The binder covers a patch of a carboxymuconolactone decarboxylase family protein from Kangiella, where several helices and their adjoining loops present a mix of greasy, polar and charged side chains. It is a 91-residue minibinder that meets this surface mainly through its first two helices. All structures and binding outcomes here are computational estimates, and none has been measured.

Target sequence: MSLFESHTVDSAPEGSKEILEGAQKQLGFLPNLYANLAEAPQTLKAYMQLSDLMENSSFSAEEQEVIFLTASVENGCEFCVAAHSVIAKKMVGVAEDIVNAIRDRDDTDSDKINALIRFTQGVIQDRGWVDEKAVKTFLEAGFTKQQVLEVVLGVAMKTISNYTNHITGTETNKEFQAEAWSKDS

Starting binder: SRIKRAIERHIGYFSFDLSLEESPEIFEAIKYNAEELRDFLRRNPEELKSEEARREAFRLAEETLASETPEGARARAEEIVAALRRLLAAQ

Predicted starting complex, target first:
């Protein structure tokens, strides 16, 4: 926690400054994840690039948030569960009952969303060693082979943020507190 | 499509700003996002299928940038979200 600096634009390494400045201007605050990632400009840059690639994946915006939220719950990242709960509800318009079900490890009313949740969990739990049956079940739910690998992309992205937050002890920003979440509940 | 996703992204940023408690930083964020929207609309005149909706959103973005009060900027941002939803529906 005290081992790592939570950077500002001014204190950040040169390679991180432009990214932090842009985020601050666009959001009106600096997410603490970015402030901590800024210590390693290449890691911050990689996170932003993976986020852009996921945004342009074949998943809908709702499906993208389902992957991010599921991965964050599975990895126990309190910051990312709070942040993605807010993003899903307020920016993307994901139904609150879907968001709440994922947070509570419950099923949703959608079999297709449930299949996405279960496949994402399996990829994380088994460190990619999913069996052929799990892949076939995902495809039969209406997803594609491209989307099998795009789940891997989303998991890679959230590994960067979730693990960074664990290592640096990232505090949840005030702007995300309405959706605070505890890994111990 | 990439154009639909871009419109959705702009809607998302304004909606997020509107969901937060007013502050000088949110006032500036609304103006920043209005500038980004104006540039997006200028760069994509042929890809945006409703000329009427595009021109309306452009005018509102400029009115947002000209706003001198947080209350005025927020009112314009609410109109922008509505205009962008119409633009999205026309795609």

In the starting model, the binder's first helix runs from target Glu55, past a hydrophobic patch formed by Leu27, Phe29, Val86 and Met91, to Lys90. Its second helix lies along target Lys25 to Gly28. Each step mutates the working design, the best so far, and is compared with it.

## Step 1: positions 5 and 29

What does Arg5Asn/Ala29Gly, one mutation in each helix, do to the complex?

Prediction: The pair is expected to hurt greatly and is dropped. Binder Arg5 hydrogen-bonds to the backbone of target Glu55, which the shorter Asn only grazes. Gly29 gives up Ala's light contact with target Leu27 and Gly28, and glycine tends to loosen helices. Either mutation could be responsible.

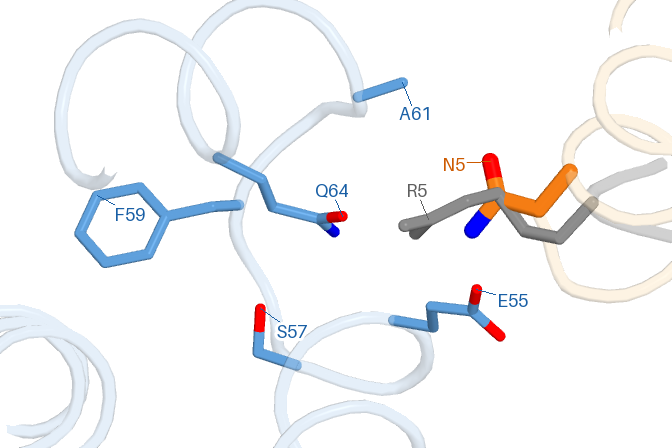
Arg5Asn near target Glu55, Phe59 and Gln64, with the old side chain gray, the new one orange and target residues blue. Here and below, any dashes link polar atoms that lie close in one sampled model; only those that persist from model to model count as bonds in the text.

## Step 2: positions 5 and 32

How does Arg5Gln/Tyr32Ser compare with the working design?

Prediction: It scores far below and is discarded. Gln5 is longer than Asn but also fails to make the hydrogen bond to target Glu55. In the second helix, Tyr32 rests against target Lys25 and Gln26, which the small Ser hardly reaches. Both losses are plausible causes.

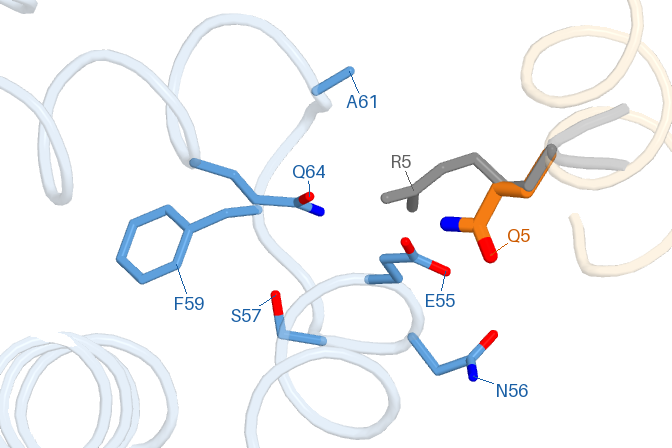
Arg5Gln with target Glu55, Asn56, Ser57 and Phe59.

## Step 3: positions 2 and 16

What follows from Arg2Lys/Phe16Tyr, both in the first helix?

Prediction: The pair is computed to be unfavorable and is not kept. Binder position 2 has no lasting target contact either way. Tyr16 meets target Leu27, Phe29, Val86 and Met91, just as Phe did. Its hydroxyl may be poorly suited to such greasy surroundings, though this step cannot separate the two mutations.

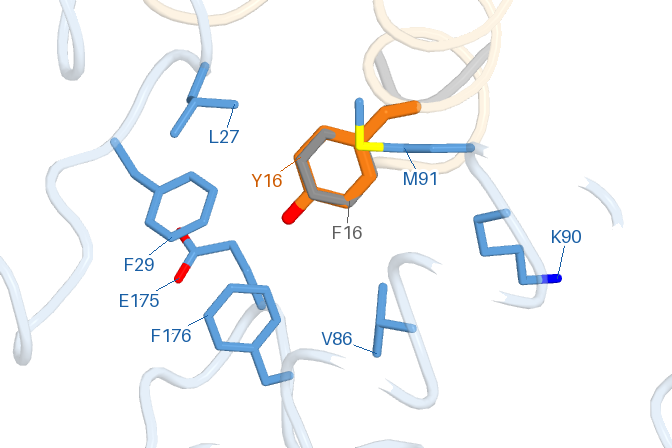
Phe16Tyr among target Leu27, Phe29, Val86 and Met91.

## Step 4: position 1

What is the effect of Ser1Asp, at the binder's amino terminus?

Prediction: It scores about level, so the working design stays. Neither Ser nor Asp engages the target consistently, which may explain why the added charge makes little difference.

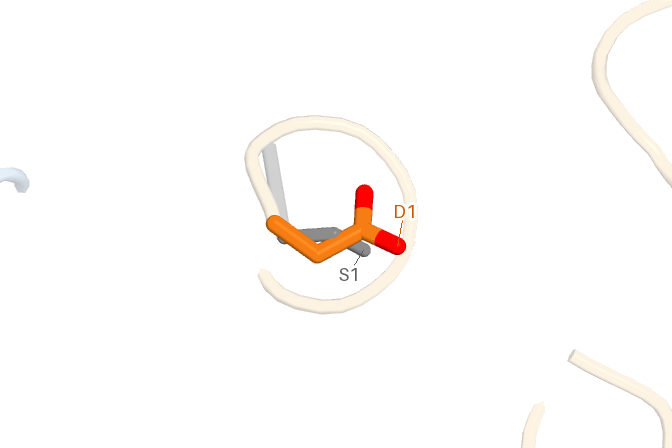
Ser1Asp, with no target residue close enough to be drawn.

## Step 5: position 33

How does the complex respond to Asn33Ser in the second helix?

Prediction: The mutation is computed to be neutral and is not adopted. Binder Asn33 hydrogen-bonds to target Gln26, including its backbone, while Ser has no persistent contact. Those bonds appear dispensable, perhaps because water can satisfy the same groups.

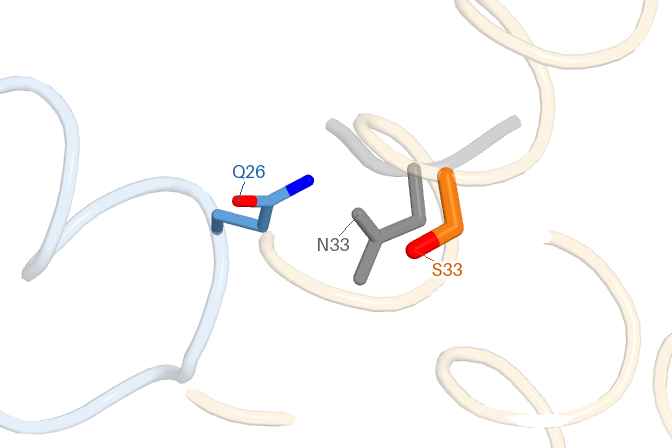
Asn33Ser beside target Gln26.

## Step 6: positions 26 and 29

What happens with Ile26Ala/Ala29Pro, both in the second helix?

Prediction: The pair is predicted to destabilize the complex severely and is set aside. Ala26 loses Ile's faint contact with target Leu27 and Gly28, while Pro29 presses against those residues. Binder Leu20 also loses its contact with target Glu175, and binder Glu25 its contact with Gly28. Proline may distort the helix and shift its neighbors, but the smaller residue at 26 could contribute too.

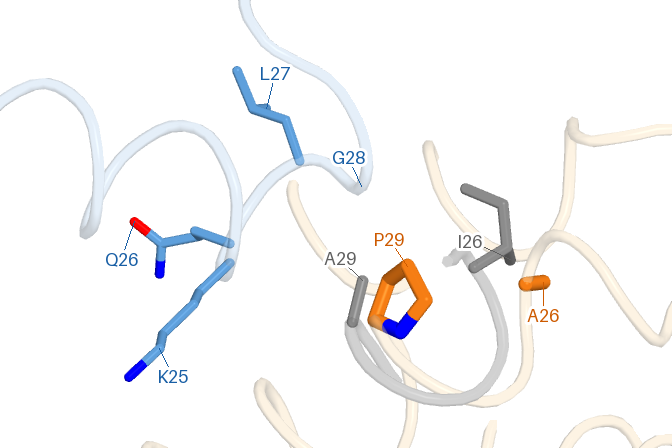
Ile26Ala/Ala29Pro facing target Lys25, Gln26, Leu27 and Gly28.

## Step 7: positions 15 and 29

How does Ser15Trp/Ala29Trp, which puts a large ring in each helix, fare?

Prediction: It scores far below the working design and is abandoned. Binder Ser15 originally brushes target Lys90, and Ala29 lies lightly against target Lys25 to Gly28. The mutant cannot be placed reliably on the target, so its contacts offer no explanation. Crowding by either tryptophan is a possibility.

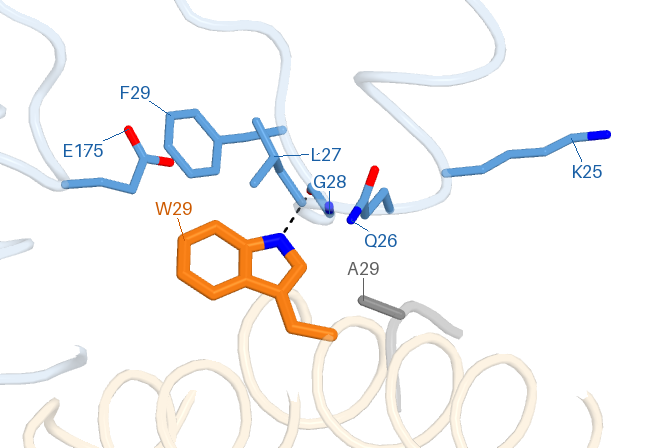
Ala29Trp with target Lys25 to Phe29 and Glu175.

## Step 8: position 9

What does Arg9Ala in the first helix change?

Prediction: It is expected to make little difference, and Arg stays. The salt bridge from binder Arg9 to target Glu55 disappears, as does the hydrogen bond from binder Tyr13 to target Gln26. The salt bridge may gain little over leaving both charges in water.

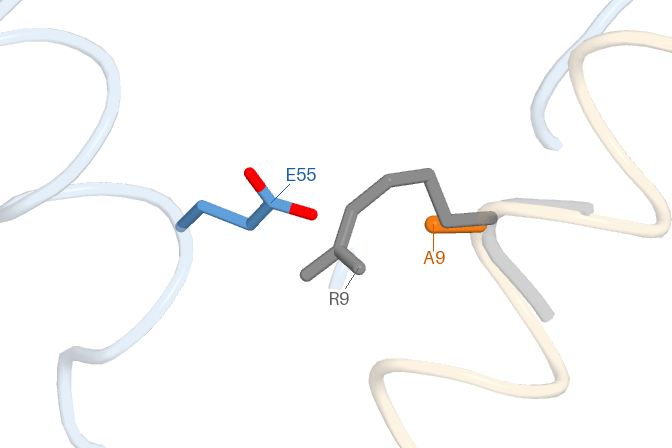
Arg9Ala opposite target Glu55.

## Step 9: positions 2 and 29

Where does Arg2Lys/Ala29Arg stand against the working design?

Prediction: It is computed to be highly unfavorable and goes no further. Lys2 again makes no regular contact. Unlike Ala, Arg29 hydrogen-bonds to the backbone of target Leu27 and leans firmly on Leu27 and Gly28. However, binder Tyr13 and Phe16 lose their hold on Leu27, and binder Glu25 on Gly28. The long side chain may gain its contacts by wedging its neighbors away.

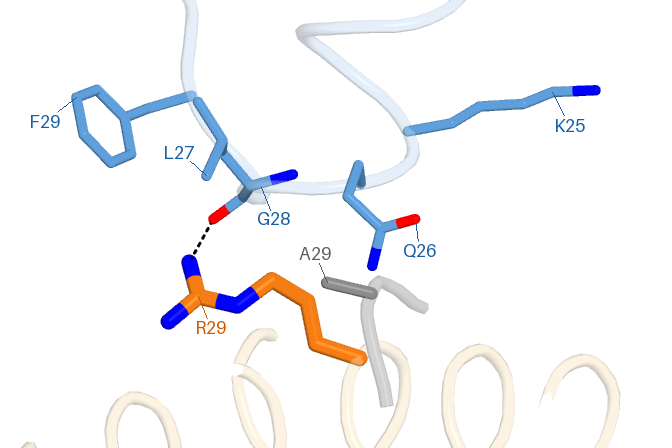
Ala29Arg against target Lys25 to Phe29.

## Step 10: position 25

What comes of Glu25Leu in the binder's second helix?

Prediction: It is expected to hurt, so Glu is retained. Both side chains lie against target Gly28, and binder Arg9 gains closer contact with target Glu55, so the contacts do not explain the decline. Glycine has no side chain for a leucine to nestle against, and a polar residue may suit this spot better.

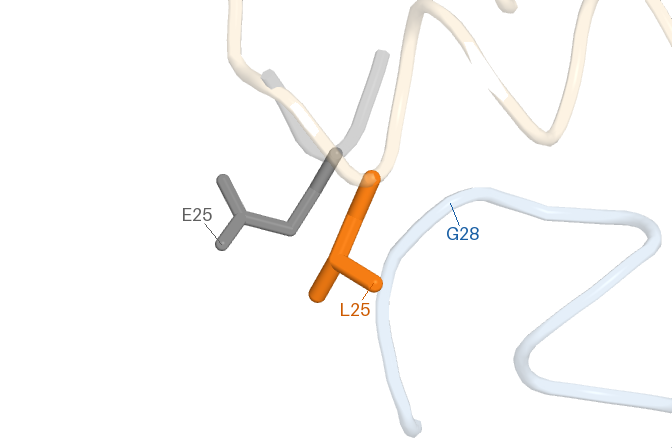
Glu25Leu next to target Gly28.

## Step 11: positions 1 and 16

What does Ser1Asp/Phe16Leu do to the complex?

Prediction: The pair is predicted to stabilize it and becomes the working design. Asp1 still has no firm contact and was neutral alone, so Leu16 probably supplies the gain. Phe touched target Leu27, Phe29, Val86 and Met91, whereas Leu keeps close contact only with Met91. A smaller, more flexible hydrophobic side chain may fit more comfortably, even though it touches less.

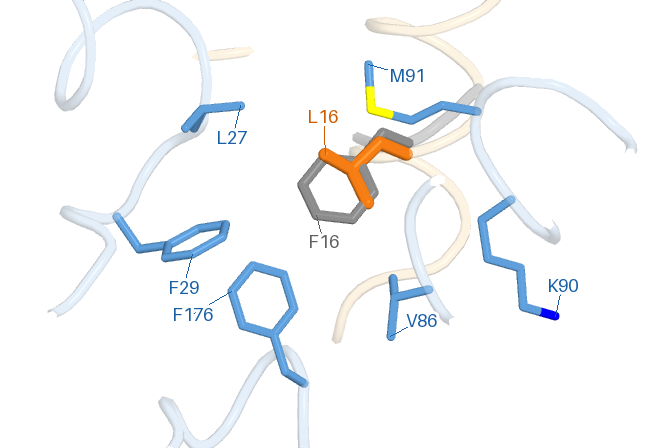
Phe16Leu with target Leu27, Phe29, Val86 and Met91.

## Step 12: position 9

With Asp1 and Leu16 in place, how does Arg9His fare?

Prediction: It scores roughly even and is not carried forward. Binder His9 replaces the salt bridge to target Glu55 with a hydrogen bond, and binder Tyr13 again loses its bond to target Gln26. Together with step 8, this suggests that neither original interaction is essential.

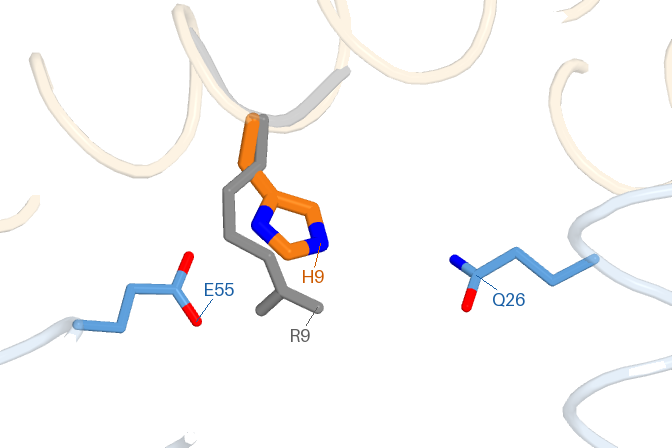
Arg9His near target Glu55 and Gln26.

## Step 13: positions 13 and 25

What is the result of Tyr13Ala/Glu25Lys, one in each helix of the binder?

Prediction: The pair is expected to hurt badly and is left behind. Binder Tyr13 covers target Gln26, Leu27 and Met91 and hydrogen-bonds to Gln26, while Ala only skims Met91. Binder Lys25 keeps the contact with target Gly28 but reverses the charge. Losing the ring is a likely cause, yet position 25 was sensitive in step 10 and may share the blame.

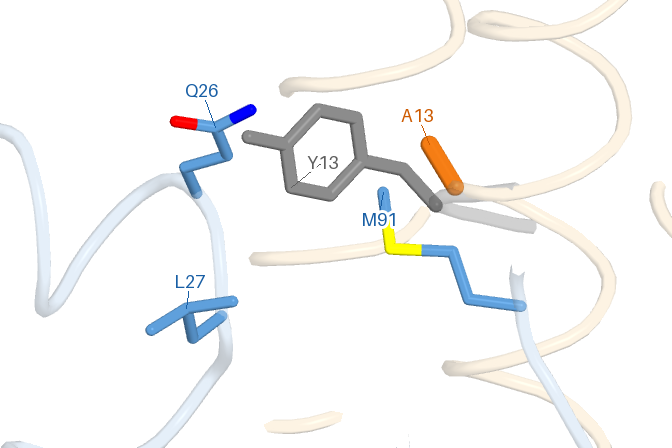
Tyr13Ala with target Gln26, Leu27 and Met91.

## Step 14: position 17

How does Asp17Leu in the first helix affect the complex?

Prediction: It is computed to be favorable and joins the working design. Binder Asp17 makes only glancing contact with target Gln26 and Leu27, whereas Leu settles against Leu27. The gain could come from that hydrophobic contact, from removing a charge beside a greasy residue, or both.

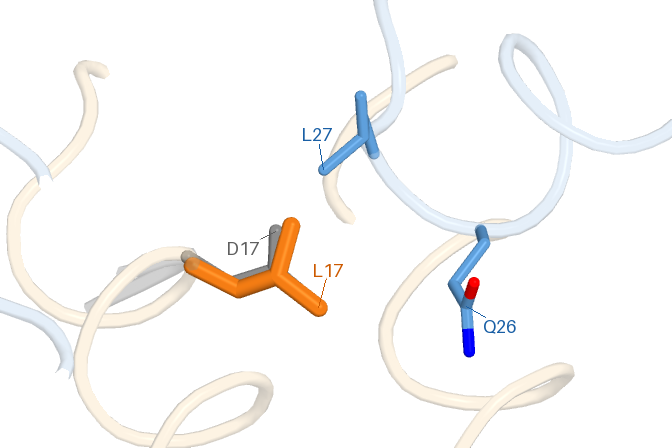
Asp17Leu beside target Gln26 and Leu27.

## Step 15: position 16

What happens when Leu16Val is made in this working design?

Prediction: It is predicted to destabilize the complex, and Leu remains. Binder Val16 keeps the contact with target Met91 and adds one with Lys90, so lost contacts are not the explanation. Valine is shorter and branches next to the backbone, which may suit both the helix and the patch less well.

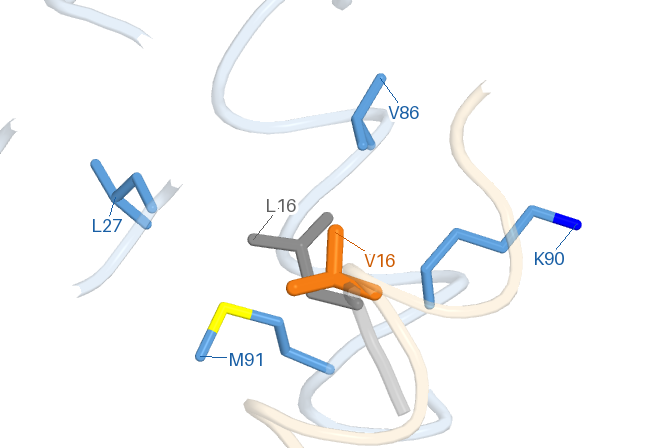
Leu16Val with target Leu27, Val86, Lys90 and Met91.

## Step 16: position 17

How does Leu17Ser compare with the working design?

Prediction: It scores about the same, and the working design keeps Leu. Binder Ser17 gives up the contact with target Leu27, and binder Ile26 loses its contact with target Gly28. Since a small polar residue does about as well, the gain in step 14 may owe more to removing Asp than to adding a hydrophobic contact.

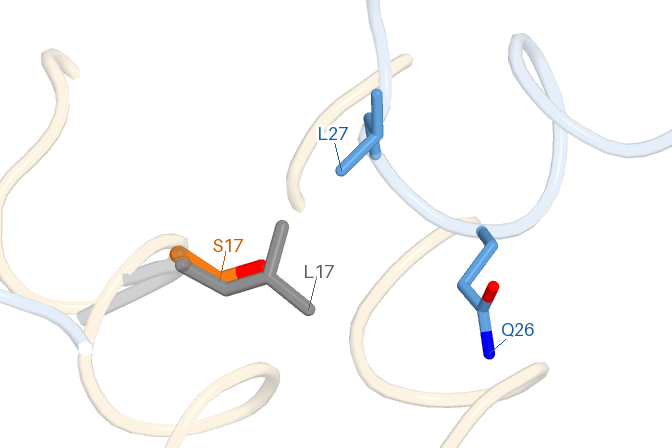
Leu17Ser near target Gln26 and Leu27.

## The final design

The best design carries Ser1Asp/Phe16Leu/Asp17Leu. Its predicted binding is far better than that of the starting binder, and its interface is modelled with confidence.

Final binder: DRIKRAIERHIGYFSLLLSLEESPEIFEAIKYNAEELRDFLRRNPEELKSEEARREAFRLAEETLASETPEGARARAEEIVAALRRLLAAQ

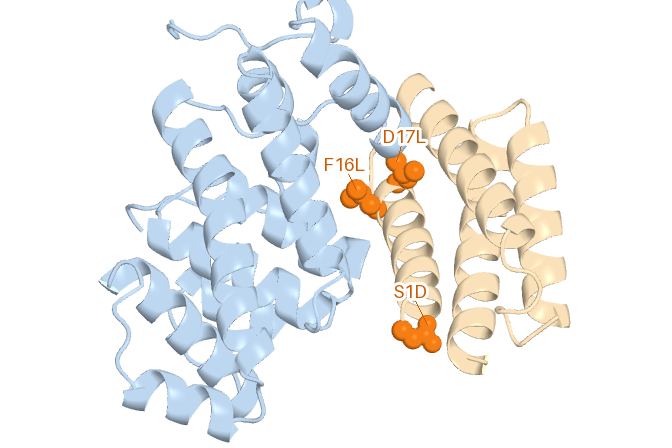
The whole final complex, with the target pale blue, the binder pale orange and the side chains that differ from the start as orange spheres.

## What this target wants

The predictions favor a first helix that lays hydrophobic side chains across target Leu27 and Met91. At binder position 16 they prefer Leu to Phe or Val, and give no support to Tyr. At 17 they favor an uncharged residue, Leu or Ser, over Asp.

They also favor keeping the rings of binder Tyr13 and Tyr32 around target Gln26, and the long reach of Arg5, which bonds to the backbone of target Glu55 and Phe59 in the final model. These residues were only replaced in paired mutations, so their individual importance is inferred. Binder Glu25 is preferred to Leu beside target Gly28, while positions 1, 9 and 33 tolerate the substitutions tried.

At binder position 29 the predictions favor Ala, since every pair containing Gly, Pro, Trp or Arg there scores far lower. They argue against bulk or helix-disrupting residues at this close approach to the target, and against judging a side chain simply by how much it touches.